Interviewer: The target is a DUF3459 domain-containing protein from Bifidobacterium, possibly just one domain of it: HVEINAAEEFDDPGSVYSFYKKLIAMRHNNATIATGEWNLVAADSEQVYSFTRTSGDDTILVIVNLTDRTAQVPAEVAQLLEDGVGESQVLLSTYDAVHSVKSVARGELARWEGVMIQL

The starting binder is a nanobody of 119 residues: QVQLQESGGGLVQAGGSLRLSCAASGTISSDYIDGWYRQAPGKQREWVAGITVRGFTLYADFVKGRFTISRDNAKNTVFLQMNSLKPEDTAVYYCNRESIYDDGPEGPWGKGTQVTVSS

A model of the two together, with the target as the first chain:
């Protein structure tokens, strides 16, 4: 669960709050985000909040580093990325798509980094 | 160290399609994102699309679903399928690779392949 101090991070495009607002807005244009089955992933991670939304063959993975320091991509998340068939695509990132593809490839997330991936 | 050669450019009418190829010499490595870039006369070179060895894809916002990047690892080749071409897509297109550990493409840049879209 993300909790943001509004005075410190309100409307910051690099913040987790801004990422979450954009994710909610994307529900208008993506049925899997809007109505797909929600599943928590790597629930034991203290730094990384991650979940999937699934509708038919579409799976969207969301990964958020909730801390102000580098976090390792949890093993369960890494396994989902390894198991993917076909092309995966970054749909949303706190930083930018290139940054987040590099983060995922290294197995690390920068501080406050959120990523939404079409699997 | 790695040599990248672009091909497949040409003259096409608006609404048409072209497929660009980027043939790489050397070893495939998961440490890089292969990308397409473009430069119109008098403008800065801009990133168009990227793909990892595993098939993660990313696109610049202006692509808007019109271009598809792909790769054939057996041929060590990256492709850019460009559909619904517009006159503003006219540019020299380059491929390059970017380390997942560093910022920006590694260079050197090749000669590129000219894409010209007539109205």
């Amino acid at each position: 669960h993300v909790e943001i101090n509004a005075a410190e991070e309100f409307d910051d495009p690099g913040s987790v709050y801004s990422f979450y607002k954009k994710l909610i807005a994307m529900r208008h244009n993506n049925a899997t985000i809007a109505t797909g089955e929600w599943n928590l992933v790597a629930a034991d991670s203290e730094q990384v909040y991650s979940f999937t939304r699934t509708s038919g063959d579409d799976t969207i993975l969301v990964i958020v580093n909730l801390t102000d320091r580098t976090a390792q991509v949890p093993a369960e998340v890494a396994q989902l990325l390894e198991d993917g068939v076909g092309e995966s695509q970054v749909l949303l990132s706190t930083y930018d798509a290139v940054h987040s593809v590099k983060s995922v490839a290294r197995g690390e997330l920068a501080r406050w980094e959120g990523v939404m991936i079409q699997l | 160290q790695v040599q990248l050669q672009e091909s497949g450019g040409g003259l096409v009418q608006a609404g048409g399609s072209l497929r660009l190829s980027c043939a790489a010499s050397g070893t495939i490595s998961s440490d890089y994102i292969d990308g397409w870039y473009r430069q119109a006369p008098g403008k800065q070179r801009e990133w168009v699309a990227g793909i990892t060895v595993r098939g993660f894809t990313l696109y610049a916002d202006f692509v808007k679903g019109r271009f598809t990047i792909s790769r054939d690892n057996a041929k060590n080749t990256v492709f850019l399928q460009m559909n619904s071409l517009k006159p503003e897509d006219t540019a020299v297109y380059y491929c390059n690779r970017e380390s997942i550990y560093d910022d920006g493409p590694e260079g050197p840049w090749g000669k590129g392949t000219q894409v010209t879209v007539s109205s």

Where do they meet?

Designer: On a helical stretch of the target, at A97, V98, V101, K102, V104, A105 and R106, and on the nearby strand from S88 to V90. The binder's CDR2 loop lies against that strand and the helix's hydrophobic face, while CDR3 gathers around target K102 and R106. Numbering is sequential along each chain, not an antibody scheme. All the structures and binding effects here are computed predictions, not measurements.

Interviewer: What happens with D103W in the binder's CDR3?

Designer: D103 only grazes target K102. The candidate scores below the parent, meaning the best design so far, and is dropped. No reliable binding arrangement emerges, and the faint original contact doesn't explain why.

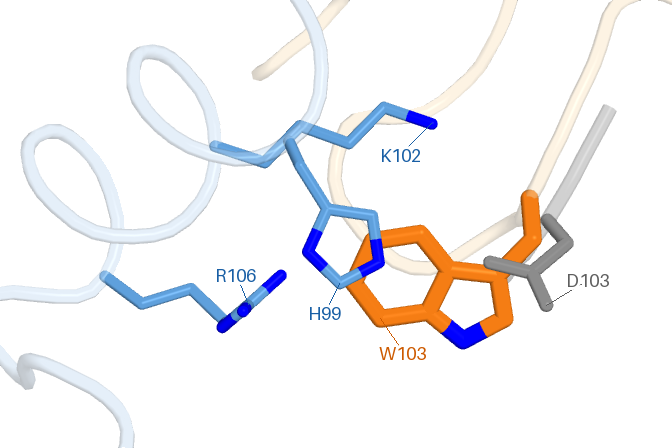
D103W near target H99, K102 and R106, with the old side chain gray, the new one orange and target residues blue. Each close-up shows one of several predicted models, with close polar atoms joined by dashes; a bond that most other predictions lack is treated as absent in the text.

Interviewer: And I33L together with L58I?

Designer: Binder I33, in CDR1, rests on target V101 and K102, and L58, in CDR2, on A97, V98 and V101. The modelled interface improves, making this the parent. L33 keeps only K102, while I58 trades V98 for V90. Both mutations move a branch point without changing size, which may fit the hydrophobic surface better, but neither can be credited alone.

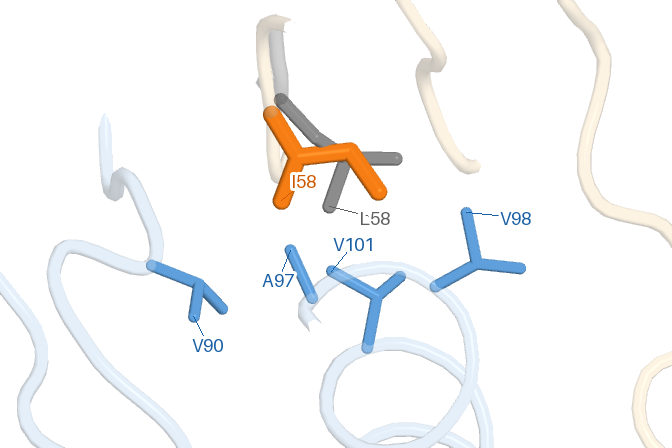
L58I among target V90, A97, V98 and V101.

Interviewer: What about Y101F?

Designer: This CDR3 tyrosine lies against target R106. The candidate scores level with the parent, which stays. Phenylalanine meets the same arginine, suggesting that the ring makes the contact and the hydroxyl adds little.

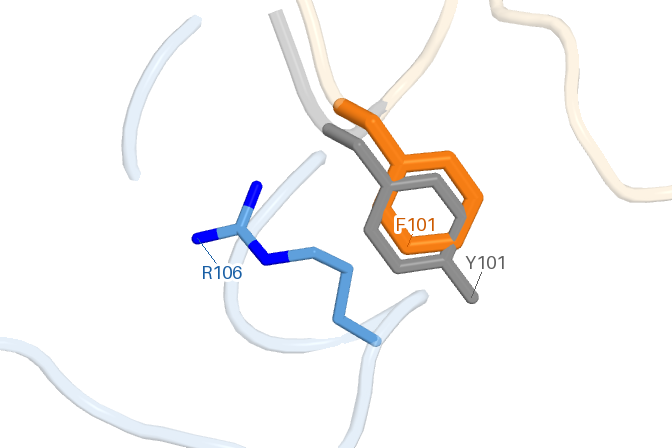
Y101F beside target R106.

Interviewer: How does L33W with D103S fare?

Designer: Binder L33 sits against target K102, which D103 just brushes. The pair is computed to be unfavorable, and the binder can't be placed with confidence. Tryptophan may be too bulky beside the helix, or losing an acid near the lysine may matter. This candidate can't separate the two.

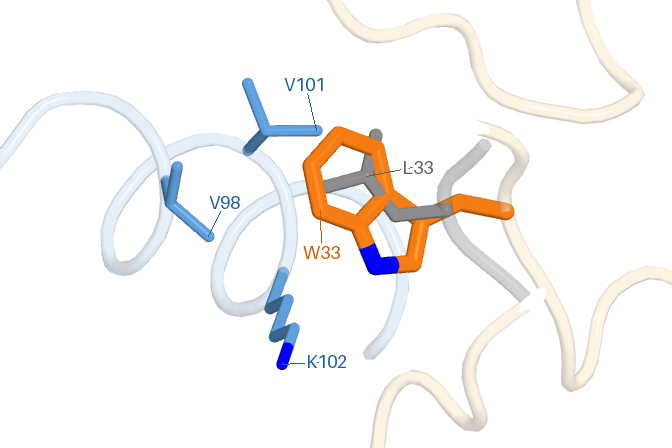
L33W with target V98, V101 and K102.

Interviewer: What does Y59F do in CDR2?

Designer: Y59 leans on Q89 of the target strand. The prediction is essentially unchanged, so tyrosine stays. Phenylalanine only skims Q89 and V90, which suggests that close packing here contributes little.

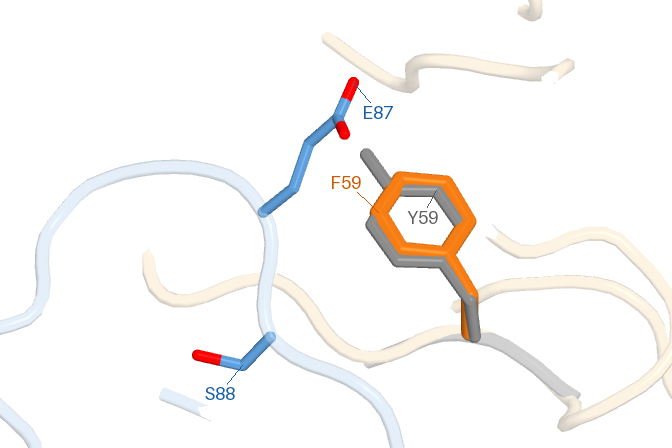
Y59F near target E87 and S88, with the old binder laid onto the new pose.

Interviewer: Suppose T57K is combined with I100W.

Designer: Binder T57 makes backbone hydrogen bonds with target S88 and V90. I100, in CDR3, nestles against K102, A105 and R106, with a backbone hydrogen bond to R106. The modelled interface deteriorates sharply, leaving no trustworthy arrangement. Lysine could disturb the strand pairing, or tryptophan could crowd the helix, but the blame can't be assigned.

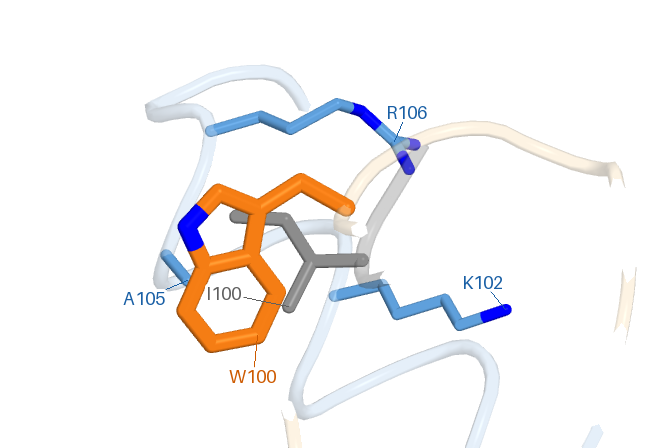
I100W beside target K102, A105 and R106.

Interviewer: And I100D alone?

Designer: It replaces the isoleucine lying against target K102, A105 and R106, and scores far below the parent, with no dependable pose. An acid might seem suited to two basic neighbors, but lysine and arginine also have long hydrocarbon stems. Isoleucine probably packs against those and the alanine, a job a short, charged side chain does poorly.

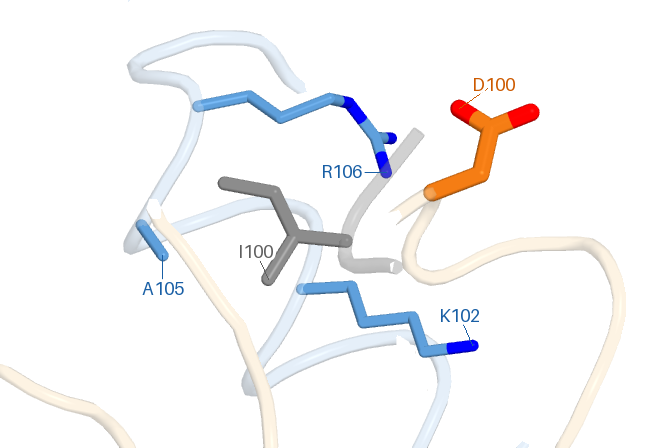
I100D with target K102, A105 and R106, the variant laid onto the earlier design's pose.

Interviewer: What about S99T next door?

Designer: Binder S99 has a backbone hydrogen bond to target K102. The mutation is computed to be neutral and isn't kept. Threonine retains only a glancing contact with the lysine, so that bond seems dispensable.

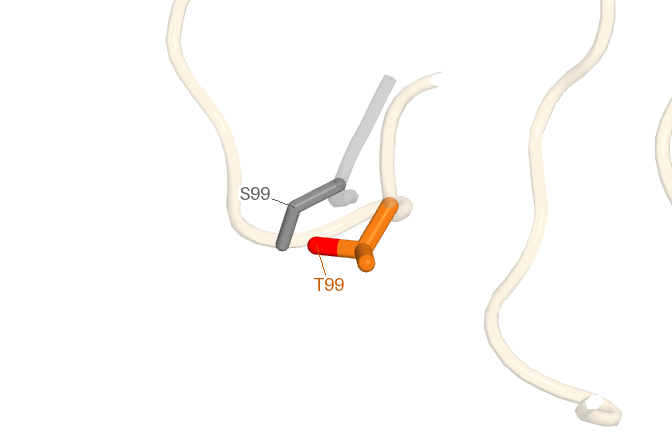
S99T, with the old binder laid onto the new pose.

Interviewer: Back in CDR1, how does L33R do?

Designer: L33 contacts target K102. This mutation is computed to be strongly unfavorable, and the binder's placement becomes uncertain. A likely reason is that arginine brings a long, positively charged side chain up to a lysine and the helix's valines, where leucine or isoleucine offers a compact, nonpolar surface.

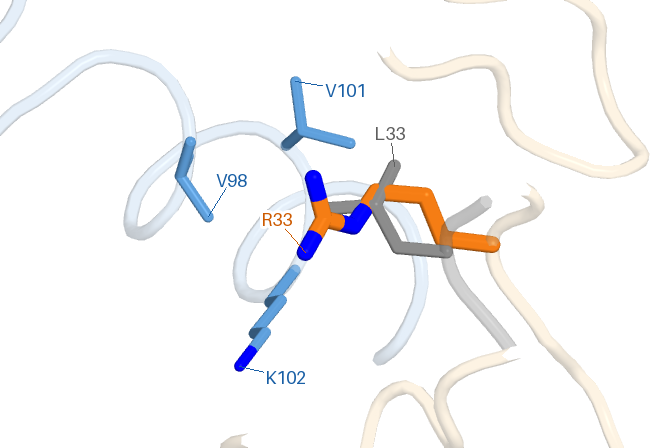
L33R near target V98, V101 and K102.

Interviewer: What comes of G104I?

Designer: This CDR3 glycine hardly reaches target K102. The candidate scores about the same as the parent, so glycine remains. Isoleucine finds no lasting contact with the target. Binder D103 gains a salt bridge to K102, but with no evident benefit.

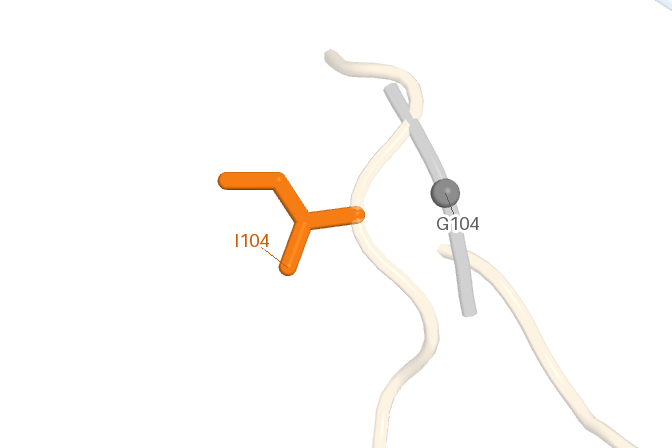
G104I in the binder's CDR3.

Interviewer: And I100A?

Designer: The parent's isoleucine covers target K102, A105 and R106. With alanine the modelled interface deteriorates greatly, and no convincing pose remains. Alanine adds neither charge nor bulk and could still make a backbone hydrogen bond, so the loss points to the packing of the isoleucine side chain itself.

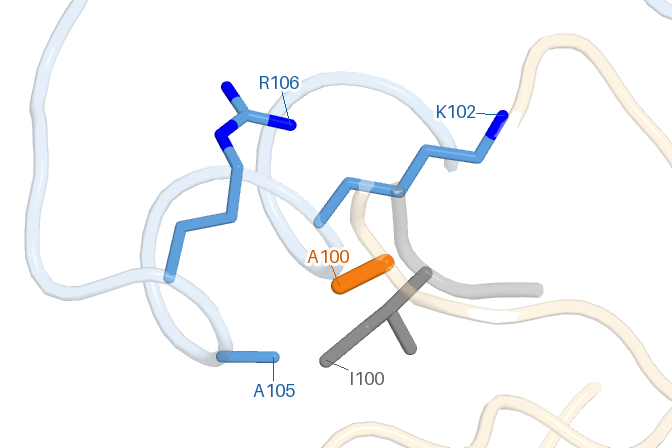
I100A with target K102, A105 and R106.

Interviewer: What happens with F56L?

Designer: F56, in CDR2, touches target L81, S88 and V104. The candidate scores far above the parent and replaces it. Leucine gives up L81, keeps S88 and V104, and reaches V90, V101 and I117. Its smaller, branched side chain probably settles into the hydrophobic groove between strand and helix better than a rigid, flat ring.

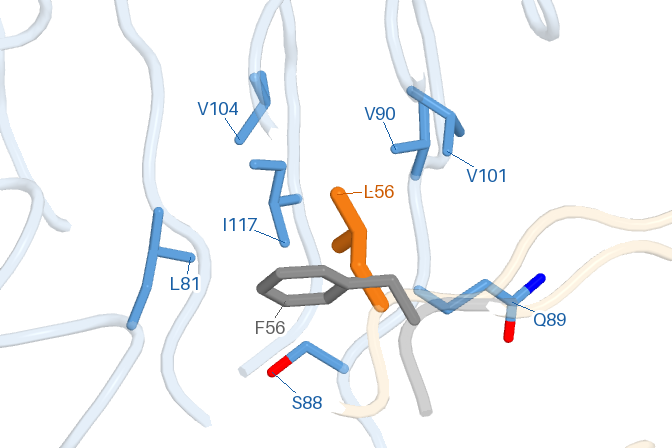
F56L among target L81, S88, V90, V101, V104 and I117.

Interviewer: On that parent, what does I58A do?

Designer: Binder I58 sits on target V90, A97 and V101. The mutation is computed to be favorable and is carried forward. Alanine keeps those same partners, although binder R54 loses its salt bridge to target E82, and S99 its backbone bond to K102. Perhaps a methyl group is enough here and lets CDR2 sit more comfortably against the target.

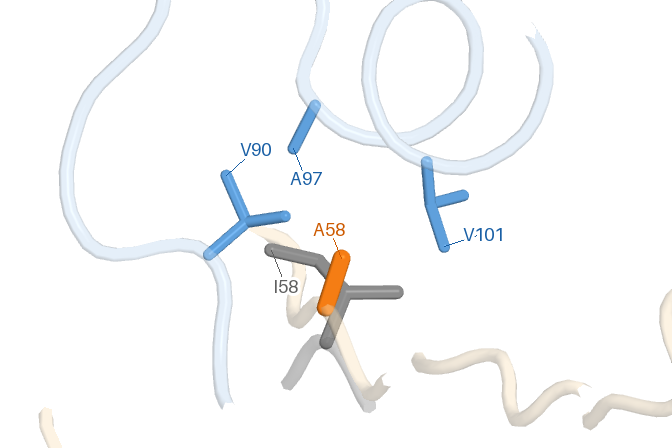
I58A against target V90, A97 and V101.

Interviewer: How about Y59L with I100L?

Designer: Binder Y59 rests on target Q89, and I100 on K102, A105 and R106. The modelled interface is no better or worse, so neither is kept. L59 still meets Q89, while L100 holds K102, A105 and the backbone bond to R106 but no longer packs against that arginine. The binder's R54 salt bridge and S99 bond return, and L56 loses target V90. These small exchanges may cancel out.

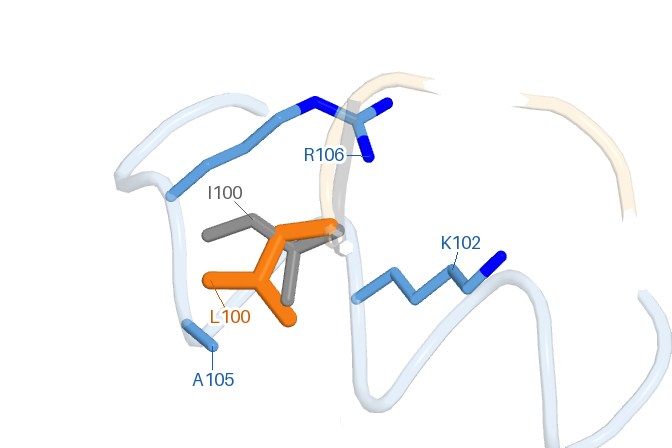
I100L, from the paired mutations, beside target K102, A105 and R106.

Interviewer: What does A58F give?

Designer: A58 tucks against target V90, A97 and V101. The candidate scores below the parent. The binder shifts, with phenylalanine now on S88, V101 and V104. Binder W47 gains target V101, T57 bonds to the backbone of G86, and Y59 meets E87. Meanwhile L33 leaves K102, and both G55's backbone bond and L56's contact with S88 are lost. The ring seems too large, pushing CDR2 out of register with the strand.

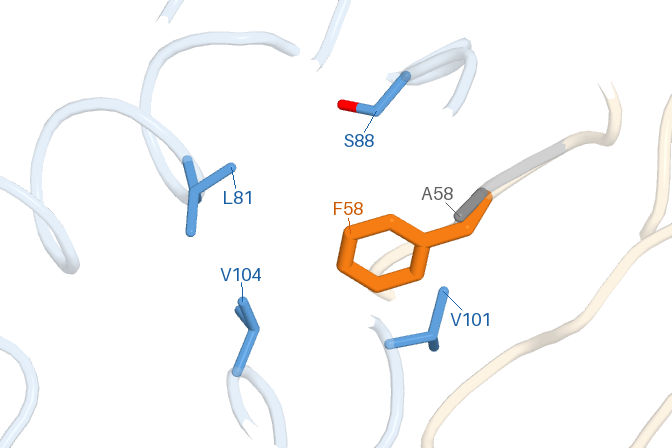
A58F near target L81, S88, V101 and V104, with the old binder laid onto the new pose.

Interviewer: And S99K?

Designer: In this parent, S99 makes only fleeting contact with target K102. The change is computed to be neutral, and serine stays. Lysine is just as peripheral, which may be why a positive charge is tolerated here, unlike at binder position 33.

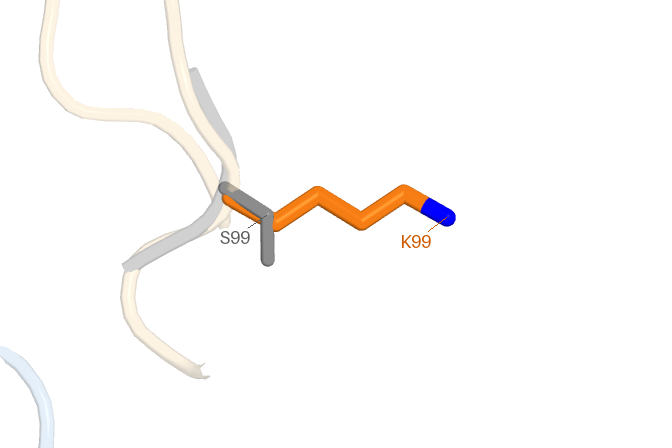
S99K in the binder's CDR3.

Interviewer: What about I100L by itself?

Designer: I100 lies on target K102, A105 and R106, with its backbone bond to R106. The candidate scores on a par with the parent and isn't adopted. Leucine preserves all of those interactions. Elsewhere, binder R54 touches target E82, S99 regains its bond to K102, and L56 loses V90. The position appears to need a hydrophobic side chain of this size, with either branching.

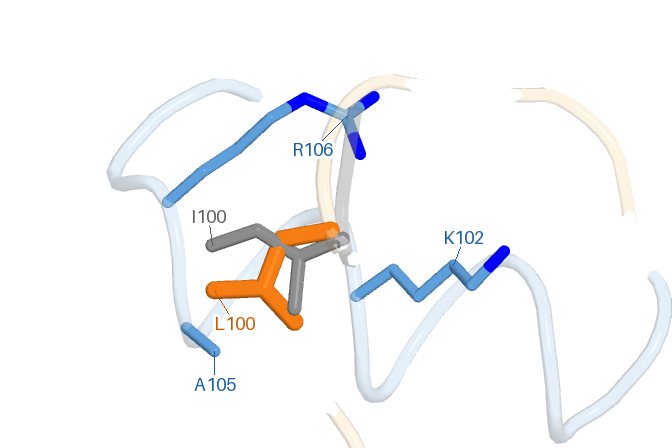
I100L alone, beside target K102, A105 and R106.

Interviewer: Which design comes out best overall?

Designer: The one carrying I33L, F56L and L58A, with position 58 reached by way of isoleucine. It scores far above the start, and its interface is predicted with confidence. Its sequence is: QVQLQESGGGLVQAGGSLRLSCAASGTISSDYLDGWYRQAPGKQREWVAGITVRGLTAYADFVKGRFTISRDNAKNTVFLQMNSLKPEDTAVYYCNRESIYDDGPEGPWGKGTQVTVSS

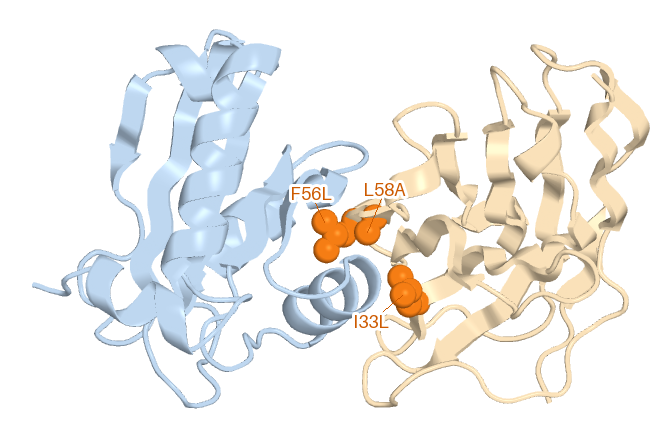
The whole final complex, with the target pale blue, the binder pale orange and side chains that differ from the start as orange spheres.

Interviewer: So what does this target want from a binder?

Designer: The predictions favor a CDR2 that pairs with the target strand, through backbone hydrogen bonds from binder G55 and T57 to target S88 and from T57 to V90, and that offers modest aliphatic side chains to the groove beside it. That means leucine over phenylalanine at binder position 56, and alanine over isoleucine or phenylalanine at 58.

Along the helix, they favor isoleucine or leucine at binder position 100, against target K102, A105 and R106, and a similar side chain at 33. The binder's framework W47 covers target A97 and V98, while its E98 forms a salt bridge and its D102 a backbone bond with K102, though no candidate tests those three. Binder positions 59, 99, 101 and 104 tolerate the mutations tried without gaining from them.

The predictions argue against alanine or aspartate at binder position 100, arginine at 33, a large ring at 58 and tryptophan at 103. Tryptophan at 33 or 100 is also suspect, although each appears only alongside another mutation. Overall, they favor hydrophobic side chains sized to fit over added bulk or charge.